Researcher: The chemical problem here is a mixed surface. Exposed aromatic rings (Phe54, Phe62, Tyr64, Tyr97, Phe99) sit among arginines (Arg57, Arg58, Arg96) and an acid, Glu61, mostly on helices. A binder has to cover the greasy parts without leaving the charges unanswered. The target is a putative AraC family transcriptional regulator from Enterobacterales, perhaps one domain of it; such proteins typically bind DNA through helix-turn-helix motifs. The binder is a nanobody, numbered straight along the chain.

Target sequence: MNNQSTFCSELINWIENNINERLHLDDIALKSGYSKWHLQRLFKNNTGISLGLFIKRRKLEFAYNDILTKKDTITEIALNYGFESLQGFTRAFTRRYQFPPSDIRKNRLRE
Starting nanobody, the first parent: EVQLVESGGGVVQPGGSLRLSCVASRIIFRFNIMAWYRQTPGNQRDWLATINTENVSAYADSVKGRFTVSRDNAKNTVYLQMNSLRPEDTALYYCRDLTFDYWGQGTLVTVSS

Computed backbone of the complex, before any changes:
């Protein structure tokens, strides 16, 4: 049995497993067997945000986690998630979170 | 839809402690980064702390060493332990889900003699 909630969970898992790659809505629609319109409607109804916005936010969140946990430079992390420059990444990150990426690197704590 | 409810605010003396809770009324997806912010009247919400699903946290300079964020994923709850409170910590405190951009309604903390 396939329901909207189970489908959204599987789609999120697929997106996360492929987050380092260029993700296009057409490719996701083809893999899922839904039209682009149906896919976006299902996703928004279950999550409250558009699929495109979710992907953009998840890329920033994965970059956030890498900044917390990895030794790579913030520039290297930004490029890994498809940003063309540190400046562009920093602007997008700061606009989203209201703090710059350097703040979480310099202020991180691990238990 | 996901809703977040903060609690644990109140009035405390300078140097005192409080523990705030943020309970998610629903988890739609398993990998939310959670954050705490605060707001004084007439100002923007200021970031305080974040915690990811693996319990790795980060803190703003103004609270580092005094505040500790933690999470209990089984209870869909994030905590903010606030120690060594100062009058300038008086604010409305919010939790935020960074994936779907949900916010709670806030809980008021007042630090005064």

Modeller: Structures and binding effects alike are computed, not measured, and either could be wrong.

Researcher: First mutant: F29I/I33M/L98G/Y102F. In the parent, CDR1's Phe29 covers the target's Cys8, Ile12 and Thr47, and Ile33 lies against Glu61 and Tyr64. In CDR3, Leu98 touches Tyr97 and bonds through its backbone to Arg96, while Tyr102's side chain hydrogen-bonds to the backbone of Thr47. What happens?

Modeller: The mutant is a poorer predicted binder, so the parent stays. Its new contacts can't be read reliably. Glycine removes Leu98's side chain and phenylalanine removes Tyr102's hydroxyl, and either loss could contribute, but nothing here separates the four edits.

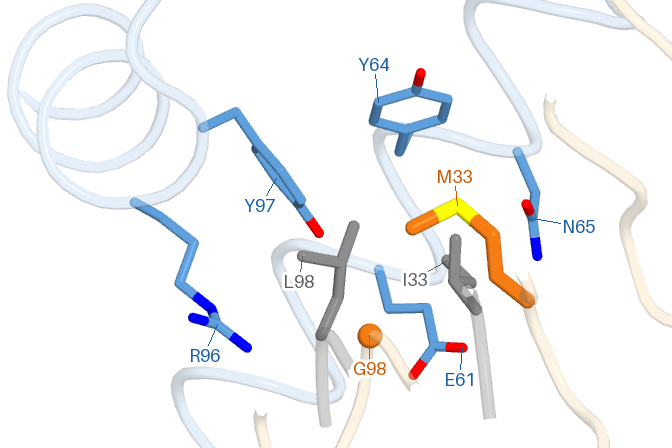
I33M and L98G, with old side chains in gray, new ones in orange and the target's Glu61, Tyr64, Asn65, Arg96 and Tyr97 in blue. Throughout, dashed lines are the polar contacts of just the one model drawn; some don't hold up in repeat predictions, and the text doesn't count them.

Researcher: Now CDR2, with S57Q/A58Y. Ser57 pairs backbone to backbone with the target's Leu109, and Ala58 rests on Ile104. Does more side chain help?

Modeller: The predicted effect is negative, and the parent is kept. The model doesn't settle on a dependable position for either new residue. Both are much bulkier than what they replace, so crowding is a possible cause.

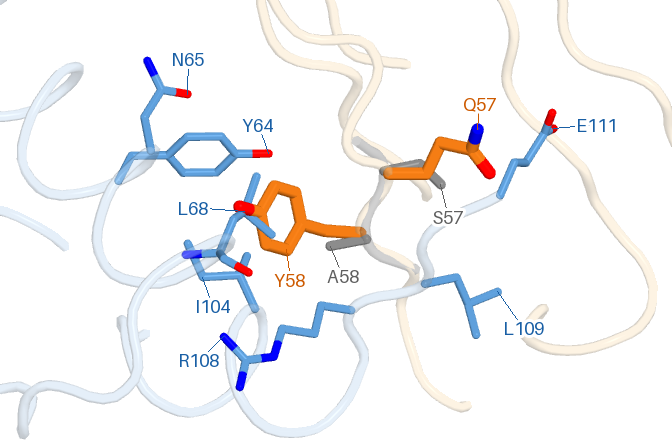
S57Q and A58Y, laid onto the parent's pose, near the target's Tyr64, Leu68, Ile104 and Leu109.

Researcher: Next, S57M/Y59T. Ser57 has the same backbone pairing with Leu109. Tyr59 pairs by backbone with the target's Asn107 and lays its side chain on Leu109.

Modeller: This pair is predicted to destabilize the complex; the parent stands. No trustworthy contacts emerge for Met57 or Thr59. Threonine is smaller than tyrosine and has no ring to cover Leu109, which may matter, though Met57 changes at the same time.

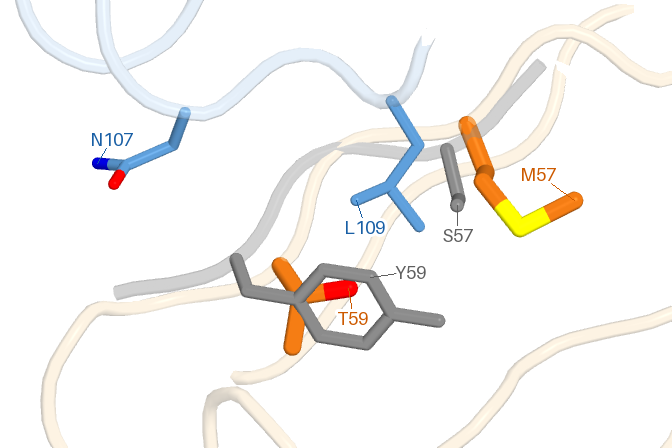
S57M and Y59T beside the target's Asn107 and Leu109.

Researcher: A single edit, then: L98D. Leu98 touches the target's Tyr97, and its backbone bonds to Arg96. Could an acid there use the arginine?

Modeller: The modelled interface deteriorates, and the parent is unchanged. Asp98's contacts are uncertain. The likely reason is that a charged side chain replaces a greasy one beside Tyr97; any attraction to Arg96 doesn't appear to make up for it.

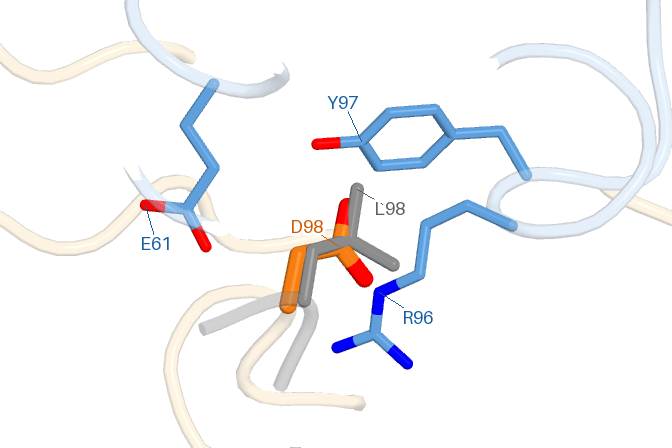
L98D beside the target's Glu61, Arg96 and Tyr97.

Researcher: Same residue, same starting contacts, but L98F.

Modeller: This one is a better predicted binder and becomes the parent. Phe98 keeps the backbone bond to Arg96 and now covers Glu61, Tyr97 and Phe99, although the binder's Thr99 loses its packing against Glu61. A broad aromatic side chain probably suits the rings at this spot.

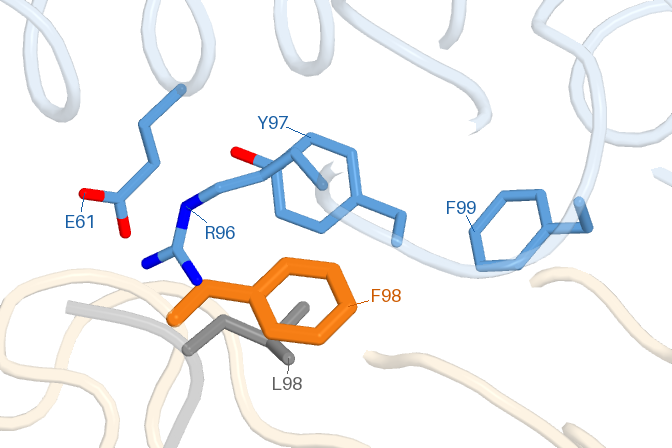
L98F beside the target's Glu61, Arg96, Tyr97 and Phe99.

Researcher: Does another aromatic pay off nearby? The mutant is I33W/R96Y. Ile33 sits against Glu61 and Tyr64. The binder's Arg96 hydrogen-bonds to Gln98 and to the backbone of the target's own Arg96, whose like charge is close.

Modeller: It is predicted to destabilize the complex strongly, so the parent remains. The new contacts are unclear. Tryptophan may be too large for position 33, and tyrosine gives up the arginine's charge, but the two effects can't be told apart.

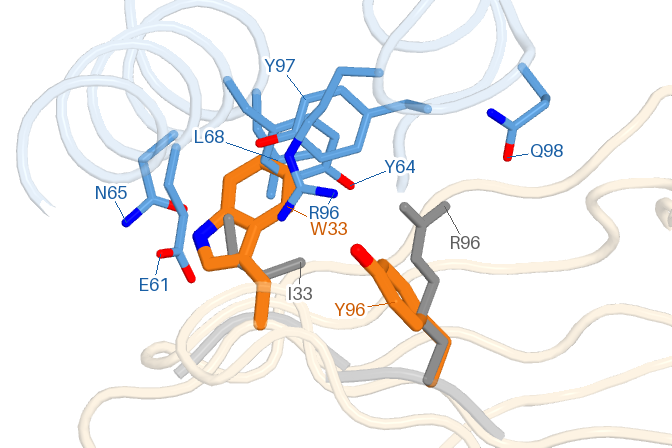
I33W and R96Y, laid onto the parent's pose, near the target's Glu61, Tyr64, Arg96, Tyr97 and Gln98.

Researcher: Back to CDR2 with E54P/A58M. Glu54 has no steady contact with the target, and Ala58 rests on Ile104.

Modeller: The modelled interface improves by a large margin, and this mutant is the new parent. Pro54 reaches Thr69, and Met58 covers Phe99, Ile104 and Asn107. The whole pose shifts: Phe31 now meets Phe62 and Ile33 meets Tyr97, while Thr50 drops its hydrogen bond to Tyr64. Methionine's longer greasy side chain plausibly helps, but the gain belongs to the pair.

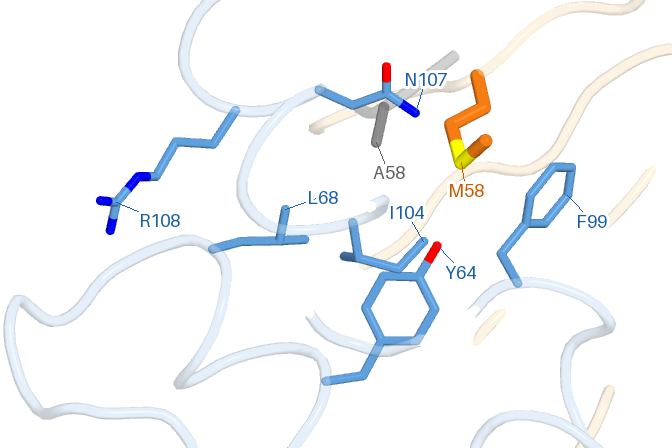
A58M near the target's Tyr64, Leu68, Phe99, Ile104 and Asn107.

Researcher: From that parent, F29Y/I33L/N52T/P54Q. Phe29 covers Ile12. Ile33 bonds by backbone to Glu61 and touches Glu61, Tyr64 and Tyr97. Asn52 lies on Tyr64, and Pro54 on Thr69.

Modeller: The predicted effect is positive, and the mutant is carried forward. Leu33 keeps all of the isoleucine's contacts. Thr52 touches Tyr64 and Asn65 and hydrogen-bonds to Asn65; Gln54 also lies on Asn65. Thr53, unedited, now reaches Glu61 and Phe62. Tyr29 loses steady contact, and Tyr102 loses its bond to Thr47. Better contact around polar Asn65 may be the reason, though no edit is isolated.

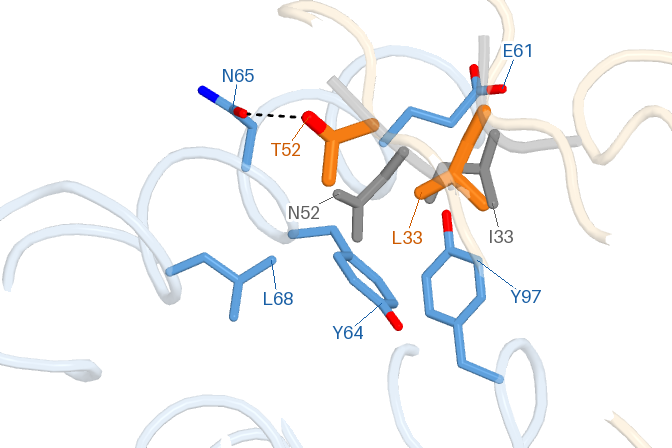
I33L and N52T near the target's Glu61, Tyr64, Asn65, Leu68 and Tyr97.

Researcher: Next mutant: F31H/T52I/D101N/Y102K. Phe31 touches Glu16 and Phe62 and bonds by backbone to Arg58. Thr52 has the Asn65 contacts just described. Asp101 forms salt bridges with the target's Arg57 and Arg96, and Tyr102 only grazes Thr47.

Modeller: It is a far poorer predicted binder, and the parent holds. None of the four new residues is placed convincingly. Asparagine at 101 has no charge to offer two arginines, which is a likely contributor among several.

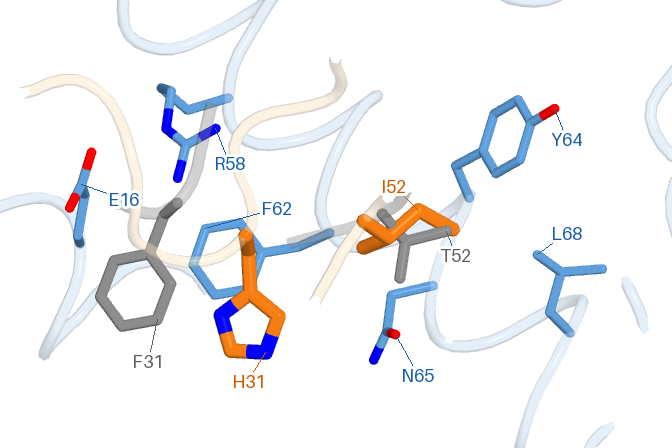
F31H and T52I near the target's Glu16, Arg58, Phe62, Tyr64 and Asn65.

Researcher: What about L33K alone? Leu33 touches Glu61, Tyr64 and Tyr97, with its backbone bonded to Glu61. Lysine could, in principle, pair with that acid.

Modeller: The modelled interface deteriorates severely, so the parent is retained. Lys33's contacts can't be trusted. A charge in place of a greasy side chain between two tyrosines is the probable problem, and attraction to Glu61 doesn't seem to rescue it.

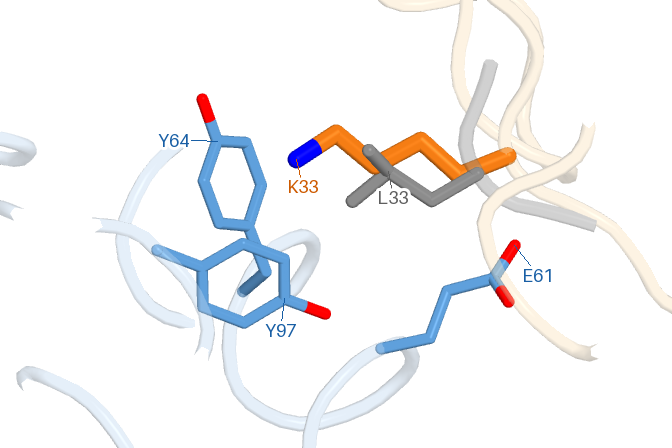
L33K near the target's Glu61, Tyr64 and Tyr97.

Researcher: Now two CDR3 rings: F98Q/F100L. Phe98 touches Tyr97 and bonds by backbone to Arg96. Phe100 covers Ile49 and Phe54.

Modeller: The predicted effect is strongly negative; the parent stays. No reliable contacts can be given for either replacement. Polar glutamine is a poor match for Tyr97, which may explain part of the loss, but the pair was changed together.

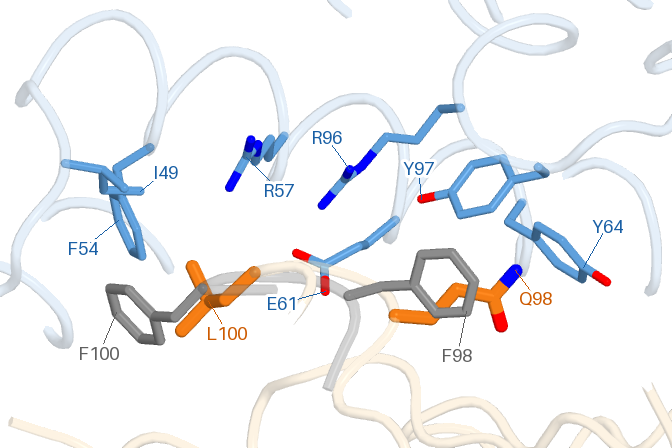
F98Q and F100L, laid onto the parent's pose, near the target's Ile49, Phe54, Arg96 and Tyr97.

Researcher: And I28T/D101R? Ile28 makes only slight contact with Ile12 and Arg58, while Asp101 bridges Arg57 and Arg96.

Modeller: The complex is predicted to be greatly destabilized, and the parent is kept. Thr28 has no steady contact. Arg101 lies against Arg57, positive beside positive, and that repulsion is the likeliest cause.

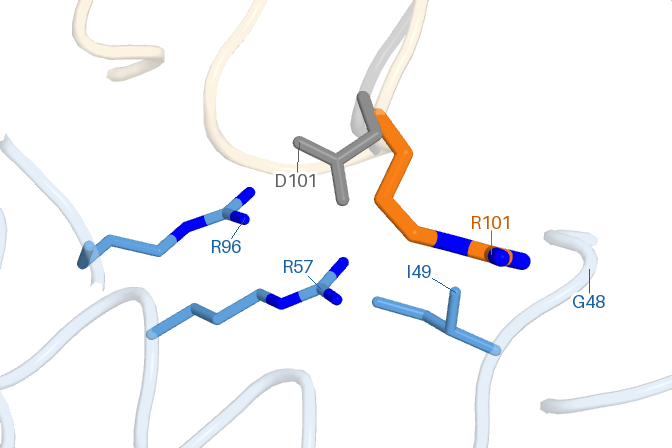
D101R near the target's Gly48, Ile49, Arg57 and Arg96.

Researcher: D101V tests that position by itself, removing the same two salt bridges without adding a positive charge.

Modeller: Still a far poorer predicted binder, with no change of parent. Val101 hardly meets Arg57 or Arg96, and a new contact between the binder's Thr99 and Arg58 doesn't compensate. Loss of the acid alone seems enough to do the damage.

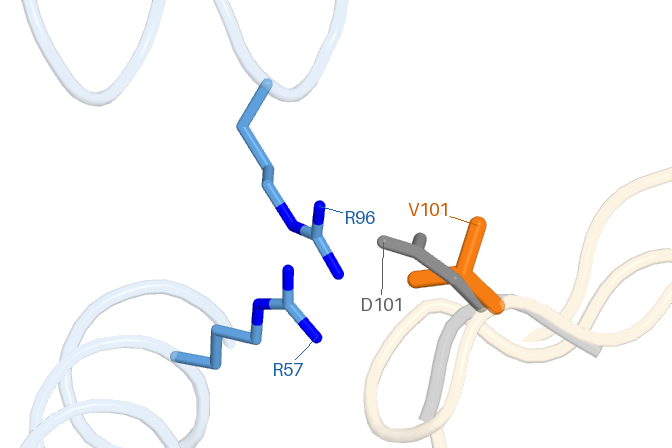
D101V near the target's Arg57 and Arg96.

Researcher: Then R30N/T50Y/T52G/R96N. Arg30 hydrogen-bonds to the target's Asn13. Thr50 sits on Tyr64, and Thr52 touches Tyr64 and Asn65 with a hydrogen bond to the latter. The binder's Arg96 is near its like-charged namesake on the target.

Modeller: The modelled interface worsens dramatically, so the parent is unchanged. Tyr50 does gain Tyr97 and Phe99, and Tyr102 regains its bond to Thr47. But Asn30 and Asn96 make no steady contact, Gly52 only brushes Tyr64, and Thr53 and Gln54 lose their contacts. Glycine has no side chain to hold Asn65, one plausible cause among four edits.

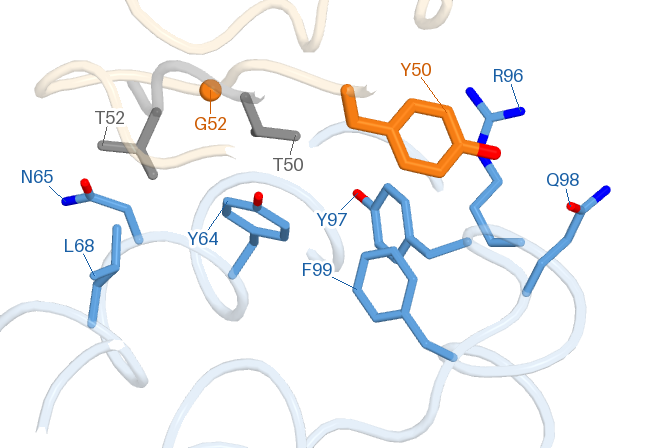
T50Y and T52G near the target's Tyr64, Asn65, Tyr97 and Phe99.

Researcher: R26N/F100V next. Arg26 has no steady contact; Phe100 covers Ile49 and Phe54.

Modeller: The prediction is essentially neutral, and the parent is kept. Asn26 also touches nothing steadily, and Val100 makes only faint contact with Thr47, Ile49 and Arg57. The contacts don't explain why so much lost packing costs so little.

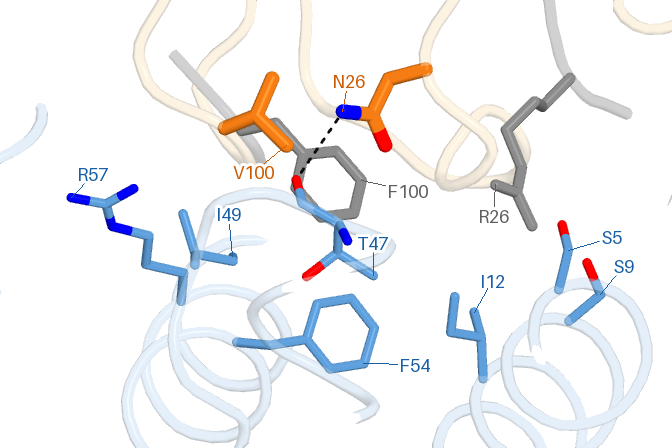
F100V and R26N near the target's Ile12, Thr47, Ile49, Phe54 and Arg57.

Researcher: Next, F31L/M58N. Phe31 touches Glu16 and Phe62 and bonds by backbone to Arg58. Met58 covers Ile104 and Asn107.

Modeller: The pair is predicted to stabilize the complex, and it becomes the parent. Leu31 keeps only a slight touch on Arg58. Asn58 leaves Ile104 and Asn107 but hydrogen-bonds to Tyr64 and lies on Tyr64 and Leu68, and Gln54 gains a hydrogen bond to Asn65. Asparagine's polar group, absent in methionine, may account for the gain; the pair isn't separated.

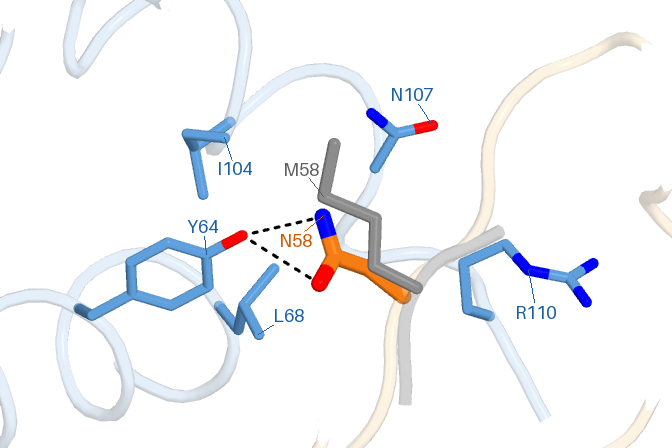
M58N near the target's Tyr64, Leu68, Ile104, Asn107 and Arg110.

Researcher: On that parent, Y29T/L33A/T53V/S57D. Tyr29 grazes Thr47 and Ser57 grazes Leu68. Leu33 holds Glu61, Tyr64 and Tyr97, and Thr53 covers Glu61 and Phe62.

Modeller: A far poorer predicted binder; the parent remains. Val53 keeps threonine's contacts, but Thr29 and Asp57 have none that are steady. Ala33 keeps Glu61, including the backbone bond, yet loses both tyrosines, probably because it is too short. That may be the main cost, without proof.

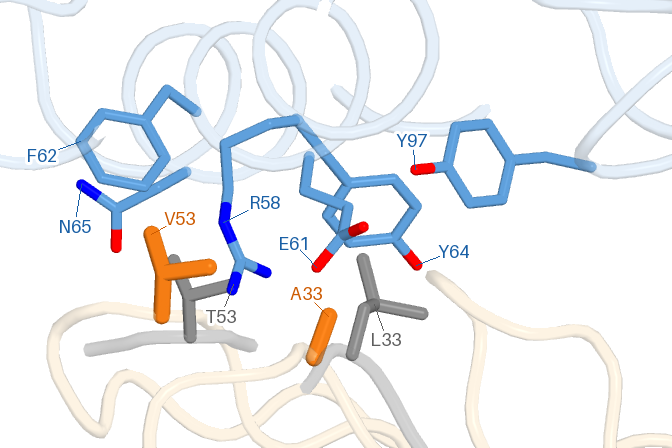
L33A and T53V near the target's Glu61, Phe62, Tyr64 and Tyr97.

Researcher: A gentler mutant: T53S/S57T, with the same starting contacts at both positions.

Modeller: The predicted effect is negative, and the parent stays. Ser53 loses its steady contact, while Thr57 still only skims Leu68. Asp61 gains a salt bridge to Arg110, but Leu33 loses its backbone bond to Glu61, and Thr52 and Asn58 come off Tyr64. Serine lacks threonine's methyl group, which may be what held Glu61 and Phe62.

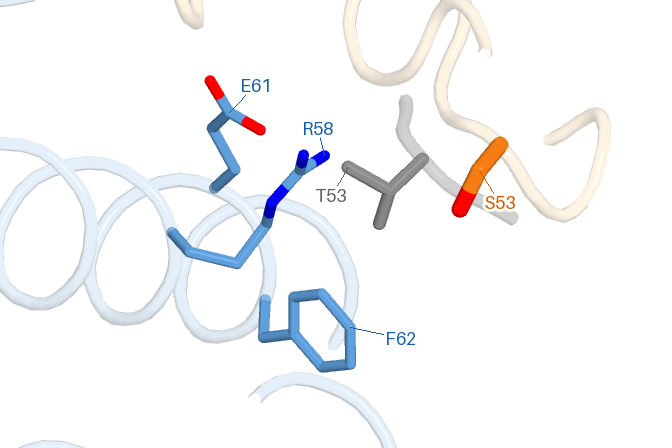
T53S near the target's Arg58, Glu61 and Phe62.

Researcher: And V56L/T99W? Val56 covers Leu68 and Thr69. Thr99 touches Phe54, hydrogen-bonds to Arg58 and Glu61, and bonds by backbone to Arg57.

Modeller: The complex is predicted to be heavily destabilized, so the parent stands. Neither new residue has a dependable placement. Tryptophan is far larger than threonine and lacks its hydroxyl, a likely problem in a spot this closely engaged, though Leu56 may contribute.

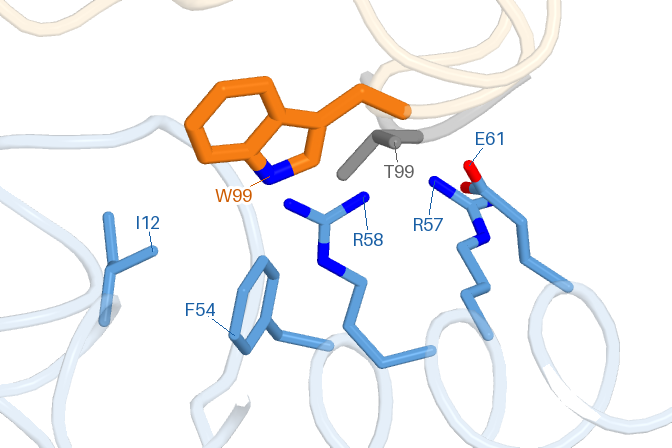
T99W near the target's Phe54, Arg57, Arg58 and Glu61.

Researcher: Which design is best overall?

Modeller: The F31L/M58N mutant, predicted to bind far better than the start. It carries F29Y/F31L/I33L/N52T/E54Q/A58N/L98F.

Final sequence: EVQLVESGGGVVQPGGSLRLSCVASRIIYRLNLMAWYRQTPGNQRDWLATITTQNVSNYADSVKGRFTVSRDNAKNTVYLQMNSLRPEDTALYYCRDFTFDYWGQGTLVTVSS

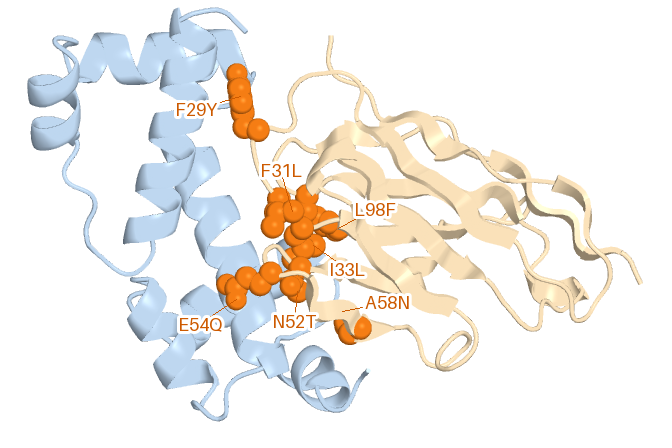
The whole final complex, with the target in pale blue, the binder in pale orange and the side chains that differ from the start as orange spheres.

Researcher: So what does this target want from a binder?

Modeller: The clearest demand is an acid at 101. Asp101 answers the target's Arg57 and Arg96, and the predictions disfavor even a neutral valine there. Position 98 favors a large aromatic against Tyr97: phenylalanine beats leucine, and aspartate falls behind it. Position 33 favors a mid-sized greasy side chain between Tyr64 and Tyr97. Lysine fails alone; alanine and tryptophan appear only in losing combinations, so the size limits are less certain.

In CDR2, the predictions favor small polar side chains that fit Tyr64 and Asn65: Thr52, Gln54 and Asn58. Those came in with other edits, so their separate worth is unknown. Thr53 seems to need its methyl group, and Thr99 its small size and hydroxyl, again with doubt. Phe100 looks more tolerant, since valine there, alongside R26N, changes little.

What to avoid is a positive charge facing the arginines, a charged side chain among the tyrosines, and bulk where a small residue is already well engaged.